# Side-chain changes in a nanobody designed against a HicB family antitoxin

The target is a toxin-antitoxin system HicB family antitoxin from Chloroflexota.

Target sequence: MADVAINAPLVEEGPPVPPEIAAQVEAYLRKPYHKVISGDADEGFLVQVVELPGCMTAAETEAEAIAQLPEAMTLWLEVMLLDGNPIPEADRDPAYSGRLHVRMPKSLHERLVKQADREGTSLNQWVVSLLSLGAGGAD

Starting nanobody, numbered sequentially: QVQLQESGGGLVQAGGSLRLSCAASGSLSDFILLGWYRQAPGKQRELVAVIFRGEINYADSVKGRFTISRDNAKNTVYLQMDSLRPEDTAVYYCNAVLRRGPGNNYWGQGTQVTVSS

Here is the predicted structure of the unmutated complex.
Amino acid sequence: MADVAINAPLVEEGPPVPPEIAAQVEAYLRKPYHKVISGDADEGFLVQVVELPGCMTAAETEAEAIAQLPEAMTLWLEVMLLDGNPIPEADRDPAYSGRLHVRMPKSLHERLVKQADREGTSLNQWVVSLLSLGAGGAD
Amino acid sequence: QVQLQESGGGLVQAGGSLRLSCAASGSLSDFILLGWYRQAPGKQRELVAVIFRGEINYADSVKGRFTISRDNAKNTVYLQMDSLRPEDTAVYYCNAVLRRGPGNNYWGQGTQVTVSS
């Protein structure tokens, strides 16, 4: 039995992650993270996970890039979880910016400002709290 | 297998400047995306600047103060950081994505930038 592969590059396997990390990764992979595909056939396609900064991969076709994404997400999640970094939640619909422009009567504007001052909070935080209550169900 | 090596981090007073470098072990033309991210303790990693197919984009928080560039002859990506603020204190990571192949998203080990008031 000749073992002549000494000069060949060793196939390096990363250390196995702890089972609790692997379970967390599997759970995150099932969450409804949003993906964006950019590029073209000439220069290649990039797939990015919107909520996970830097979680991305590329391929010559869209289908290949999409097929590679679970591996790219697994590696991203393992690094973050092993380092103890927070994992962003999946945003149900990134088309919503969270920014809203509203016109209102001057008397309401005055009332909201005075209420915010009394509560010791910013106008924006106060308005958000009222909207959360009125929208019916942030518990 | 790509290796990315950052350098140029350090301690600087507010209002000062630093230039980060990221040397790649391969040709920069092989990457569809080159960029810089940063992460402060207890915060999520965030995009700072990216070159994607020749187009440059910056996070709003750094526009006008930071400049990403590349030198193809040296296989090096740069981040010039001017008008630094204490809020820019973070570990800065070089990032690069190859045009094809599995496992094609690479990260450097990070370099610390600390901005004192």

All structures and binding outcomes here are computed predictions, not measurements.

## Round 1

The nanobody's CDR3 receives glutamine in place of Leu98, which grazes target Ala58, and phenylalanine in place of Asn104, which hydrogen-bonds to target Thr57 and the Ala58 backbone. This binder is predicted to bind far worse than the baseline, here the starting design. No reliable pose emerges. Phenylalanine cannot reproduce the amide's hydrogen bonds, a plausible cost.

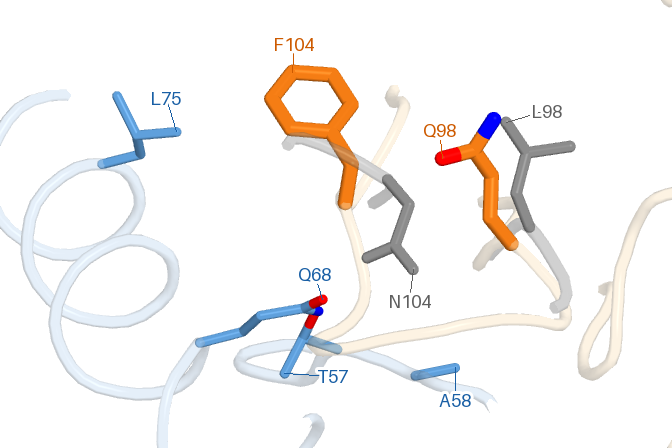
Gln98 and Phe104 overlaid on the baseline pose near target Thr57 and Ala58, with old side chains gray, new ones orange and target residues blue. The close-ups each come from a single predicted structure, whose polar contacts are dashed; the discussion ignores those that don't recur across predictions.

## Round 2

CDR3 takes phenylalanine in place of Arg99, which hydrogen-bonds to the target backbone at Glu43 and Ala59, and arginine in place of Pro102, which brushes target Gln68 and Glu71. The pair is predicted to reduce affinity sharply. In a shifted pose, Phe99 rests against target Glu60 and Arg102 forms a salt bridge with Glu71, apparently too little to offset the lost hydrogen bonds.

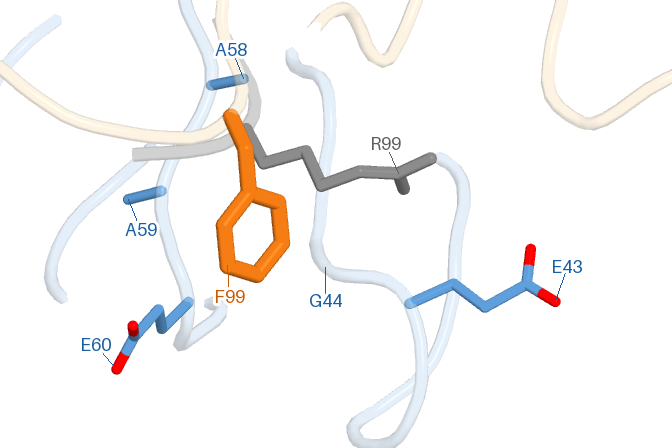
Phenylalanine in place of Arg99, near target Glu43, Ala59 and Glu60.

## Round 3

This round tests tyrosine in place of CDR2 Arg53, which contacts target Gly39 and pairs with Asp40, and methionine in place of CDR3 Val97, which lies against target Leu46, Met56 and Thr57. Modelling suggests much poorer binding. The binder cannot be placed confidently; the longer methionine may crowd a site suited to valine.

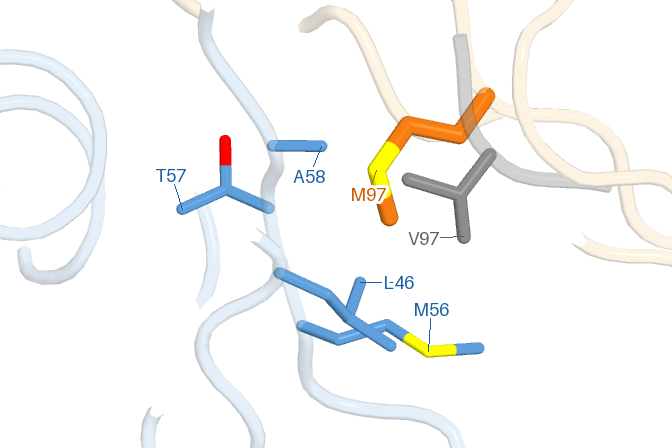
Methionine in place of Val97, near target Leu46, Met56 and Thr57.

## Round 4

CDR3 receives glycine in place of Leu98, at the fringe of target Ala58, and alanine in place of Asn105, which touches target Met56 and hydrogen-bonds to the Gly54 and Met56 backbone. The resulting binder is expected to bind far worse than the baseline. Its pose is uncertain. Alanine forfeits the side-chain hydrogen bonds, and glycine may loosen the loop.

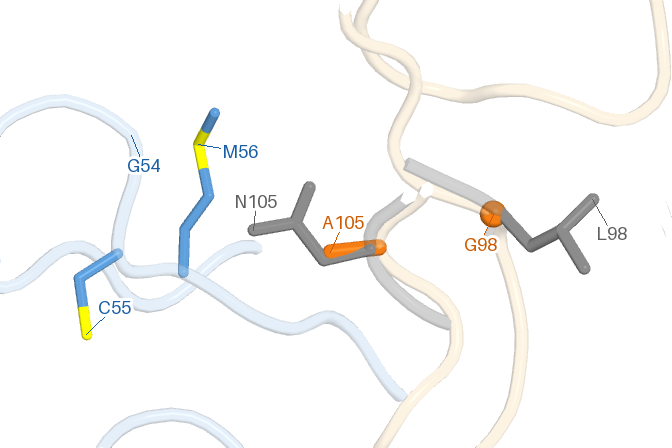
Gly98 and Ala105 overlaid on the baseline pose near target Gly54 and Met56.

## Round 5

The changes are valine in place of CDR1 Leu33, which contacts target Met56, and serine in place of Asn105, the CDR3 link to the target's Gly54 and Met56 backbone. Together they are predicted to reduce affinity. Val33 reaches target Leu46 as well as Met56, but Ser105 bonds only to Gly54. The pose shifts and binder Ile32 and Tyr37 lose contacts, perhaps because serine anchors the loop less well.

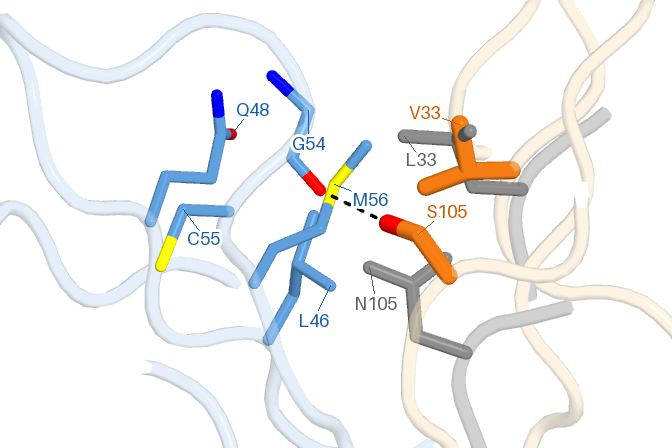
Val33 and Ser105 near target Leu46, Gly54 and Met56.

## Round 6

The binder carries methionine in place of CDR2 Phe52, which lies against target Ser38 and Leu46, and glycine in place of CDR3 Asn95, which skims target Met56. The computation indicates much poorer binding. No dependable complex results, possibly because flexible methionine substitutes poorly for a flat ring.

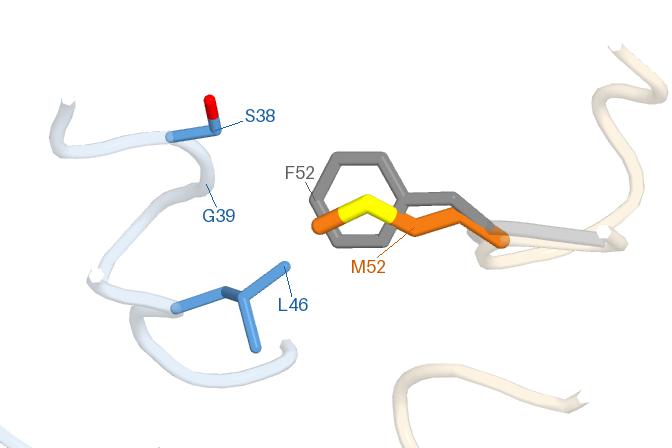
Methionine in place of Phe52, overlaid on the baseline pose near target Ser38 and Leu46.

## Round 7

CDR3 takes phenylalanine in place of Asn95, marginally touching target Met56, and tryptophan in place of Val97, seated against target Leu46, Met56 and Thr57. This binder is predicted to hold the target far less well than the baseline. Its placement is unresolved. Two large rings may overfill the space around target Met56.

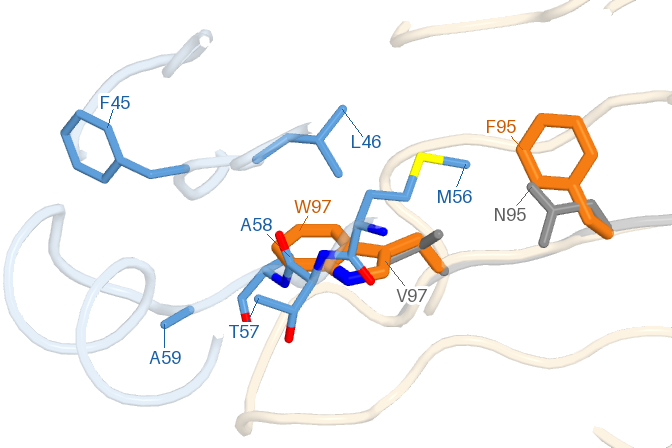
Phe95 and Trp97 overlaid on the baseline pose near target Leu46, Met56 and Thr57.

## Round 8

CDR3 receives glutamate in place of Arg99, which bonds to the target's Glu43 and Ala59 backbone, and alanine in place of Gly101, whose backbone bonds to target Gln68. The pair is predicted to lower affinity greatly. No credible pose is found. Glu99 would sit near target Glu43 and Glu60, so charge repulsion is a likely contributor.

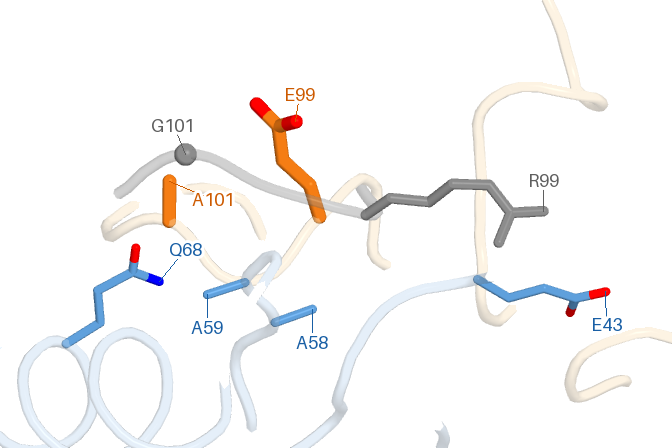
Glu99 and Ala101 overlaid on the baseline pose near target Glu43, Ala59 and Gln68.

## Round 9

This round combines lysine in place of CDR2 Arg53, the partner of target Asp40, with alanine in place of CDR3 Asn105, which bonds to the target's Gly54 and Met56 backbone. Modelling suggests poorer binding. Lys53 keeps the salt bridge and touches target Glu43, whereas Ala105 only grazes Met56. The missing hydrogen bonds seem the likelier cause.

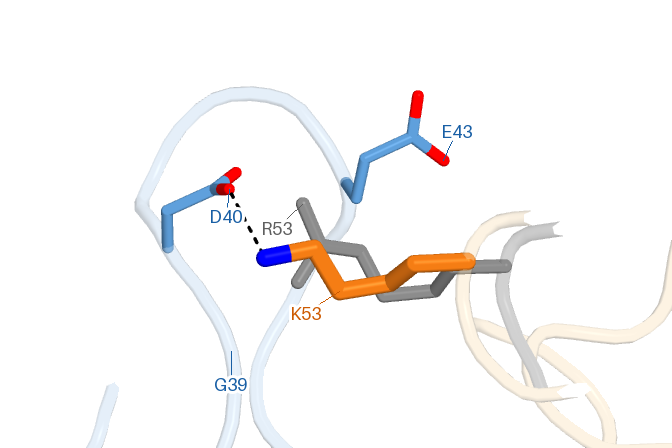
Lysine in place of Arg53, near target Gly39, Asp40 and Glu43.

## Round 10

CDR2 takes tyrosine in place of Phe52, which contacts target Ser38 and Leu46, and histidine in place of Arg53, which meets target Gly39 and Asp40. This binder is predicted to bind better than the baseline and replaces it, carrying both changes forward.

Tyr52 keeps the Leu46 contact and hydrogen-bonds to target Ser38. His53 gives up the Asp40 salt bridge and lies against target Gly39 and Glu43, while binder Arg99 gains a salt bridge with Glu43. The new polar contacts may outweigh the losses, which include binder Ile32 leaving target Phe45 and binder Val97 leaving Leu46. Neither change can be credited alone.

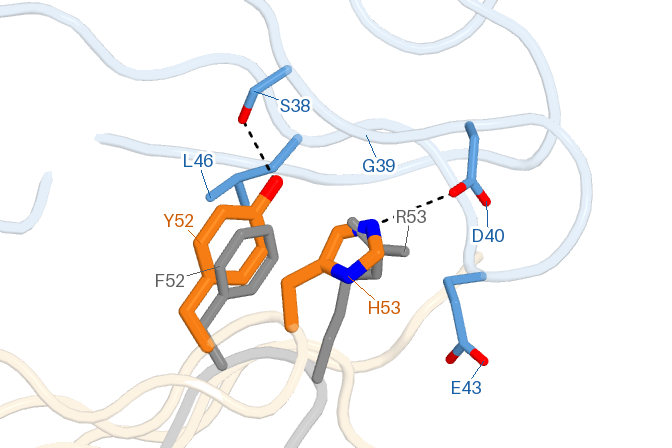
Tyr52 and His53 near target Ser38, Asp40, Glu43 and Leu46.

## Round 11

The changes are histidine in place of CDR1 Ile32, which contacts target Gly44 and Leu46, and leucine in place of CDR3 Asn105, which bonds to the target's Gly54 and Met56 backbone. Against the new baseline, they are predicted to reduce affinity sharply. The pose is indeterminate. Both may be mismatches, putting a polar ring on a nonpolar patch and a hydrocarbon beside backbone polar groups.

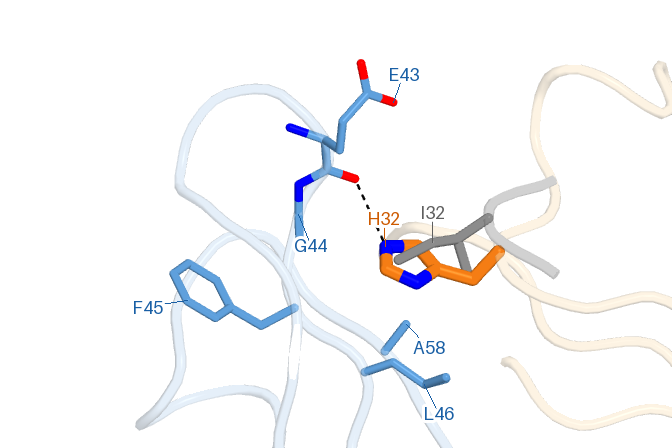
Histidine in place of Ile32, near target Gly44 and Leu46.

## Round 12

CDR3 receives serine in place of Gly101, now only brushing target Ala58 and Gln68, and phenylalanine in place of Asn104, which bonds to target Thr57 and Ala58. The computation points to poorer binding. In a shifted pose, Ser101 hydrogen-bonds to target Glu60 and Gln68, and the binder's Gly103 backbone takes over bonding to Thr57 and Ala58. However, Phe104 finds no stable partner and binder Arg99 loses its bond to target Ala59, suggesting incomplete compensation.

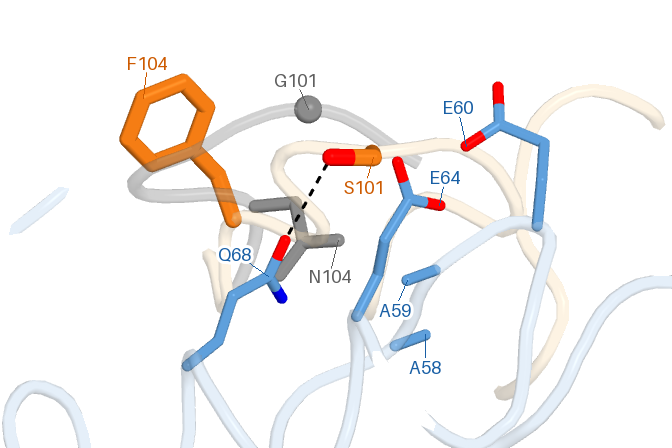
Ser101 and Phe104 near target Ala58, Glu60 and Gln68, with the baseline binder overlaid on the new pose.

## Round 13

CDR3 takes serine in place of Arg99 and glutamate in place of Arg100, residues that form salt bridges with target Glu43 and Glu60, respectively. This binder is expected to bind far worse than the baseline. It has no trustworthy pose, probably because two positive charges disappear and a negative one faces an acidic surface.

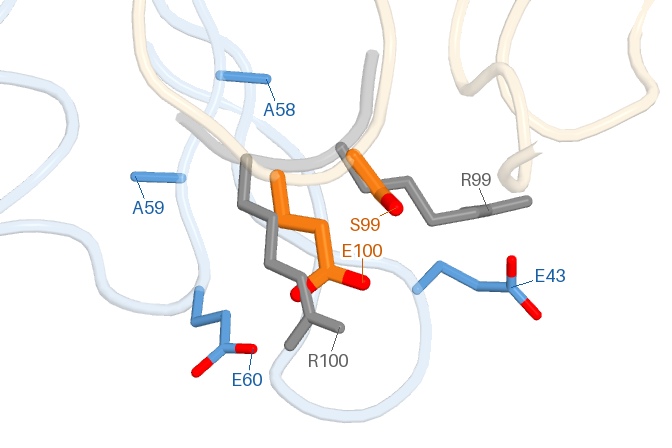
Ser99 and Glu100 overlaid on the baseline pose near target Glu43 and Glu60.

## Round 14

This round tests isoleucine in place of CDR1 Leu33, which contacts target Met56, and alanine in place of CDR3 Leu98, which grazes target Ala58. The pair is predicted to enhance affinity, and both changes enter the baseline.

Ile33 spans target Leu46 and Met56, while Ala98 remains peripheral. In the binder framework, Gln39 adds contact with target Asn85 and Tyr37 loses Met56. Broader hydrophobic contact may help, but Val33 reached the same residues in round 5 alongside Ser105, so these contacts alone do not guarantee a gain.

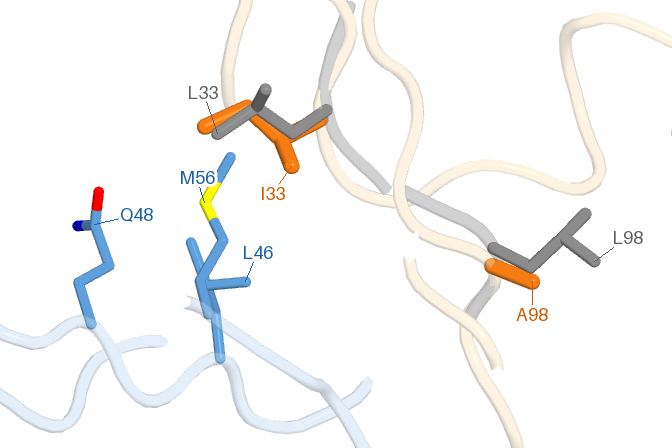
Ile33 and Ala98, with target Leu46, Gln48 and Met56.

## Round 15

The binder carries leucine in place of CDR2 Tyr52, which bonds to target Ser38 and touches Leu46, and histidine in place of CDR3 Asn95, which skims target Met56. Modelling suggests much poorer binding. No convincing complex forms. Leucine lacks both the ring and the hydroxyl, which may explain part of the loss.

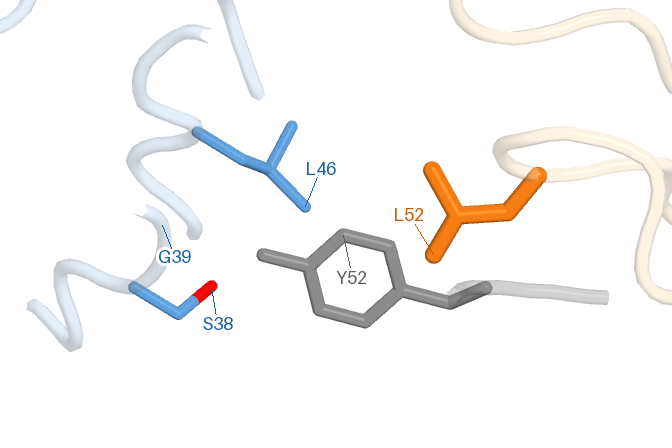
Leucine in place of Tyr52, near target Ser38 and Leu46.

## Round 16

CDR3 receives valine in place of Gly101, lightly touching target Ala58 and Gln68, and tyrosine in place of Gly103, lightly touching target Pro9. This binder is predicted to bind far worse than the baseline. Its pose is unreliable. Such slight contacts do not explain the result; the loop may need glycine's conformational freedom.

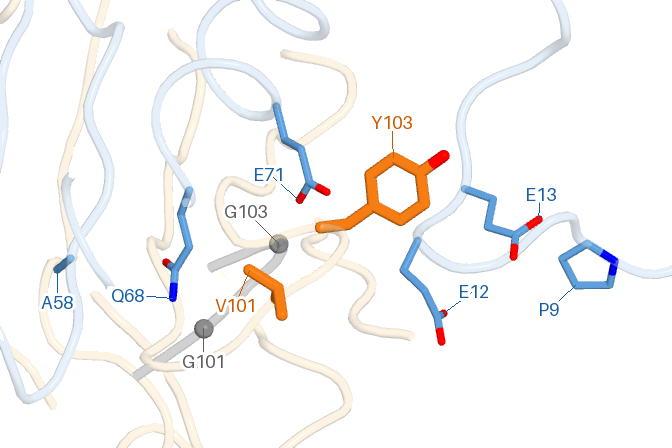
Val101 and Tyr103 near target Pro9, Ala58 and Gln68.

## Round 17

CDR3 takes arginine in place of Asn104, which bonds to target Thr57 and Ala58, and isoleucine in place of Tyr106, which rests against target Asn7. The pair is predicted to weaken affinity greatly. The binder's position is uncertain. Arginine may be too long to reproduce asparagine's hydrogen bonds.

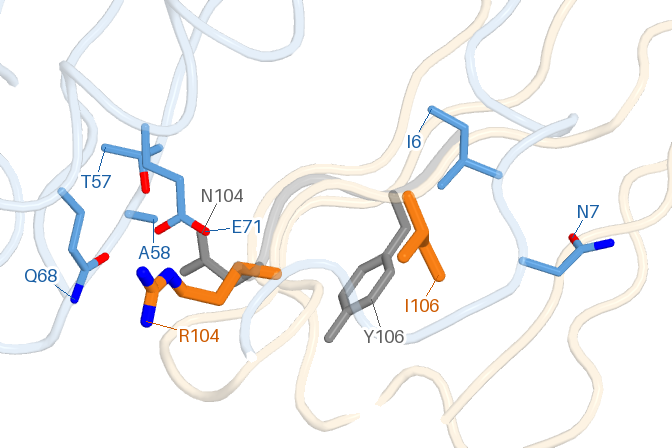
Arg104 and Ile106 near target Asn7, Thr57 and Ala58.

## Round 18

The changes are leucine in place of CDR2 Tyr52, which meets target Ser38 and Leu46, and threonine in place of CDR3 Asn105, which bonds to the target's Gly54 and Met56 backbone. The computation indicates much poorer binding. No secure pose results, plausibly because two hydrogen-bonding sites are disturbed at once.

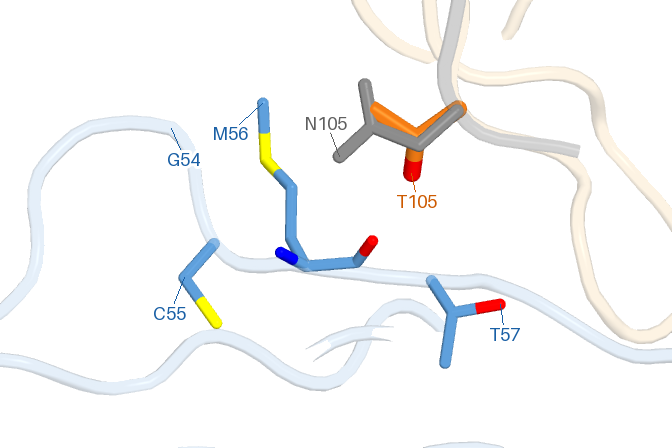
Threonine in place of Asn105, overlaid on the baseline pose near target Gly54 and Met56.

## Final design and target preferences

The best design comes from round 14 and carries Ile33, Tyr52, His53 and Ala98. It is predicted to bind better than the starting nanobody, with moderate confidence in the modelled interface.

Final sequence: QVQLQESGGGLVQAGGSLRLSCAASGSLSDFIILGWYRQAPGKQRELVAVIYHGEINYADSVKGRFTISRDNAKNTVYLQMDSLRPEDTAVYYCNAVARRGPGNNYWGQGTQVTVSS

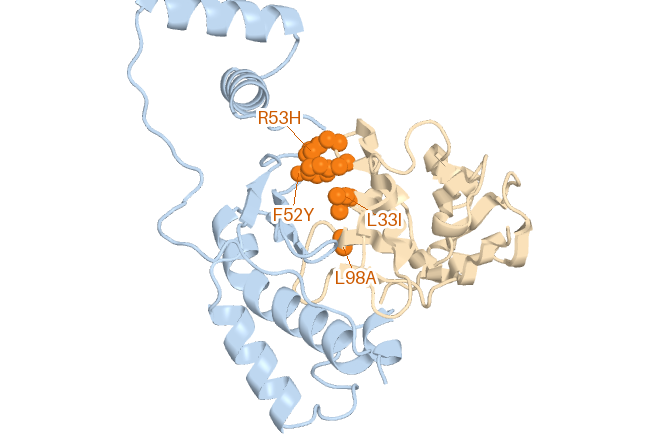
The final complex, with the target pale blue, the binder pale orange and side chains that differ from the start as orange spheres.

Because every round pairs two changes, preferences at single positions are inferences. The predictions favor aliphatic residues at binder positions 32, 33 and 97 over the target patch around Leu46 and Met56. They favor an aromatic residue at 52, with tyrosine also reaching target Ser38, and accept histidine beside it without the Asp40 salt bridge.

In CDR3, they favor Arg99 and Arg100 facing target Glu43 and Glu60, and Asn104 and Asn105 hydrogen-bonding along the target from Gly54 to Ala58. Position 98 accommodates alanine. Binder framework residues Tyr37, Gln39, Gln44, Arg45 and Trp107 also contact the target but are untested.

The predictions argue against acidic residues at binder positions 99 and 100, extra bulk at 97 or the loop glycines, loss of the ring at 52, and replacement of Asn104 or Asn105.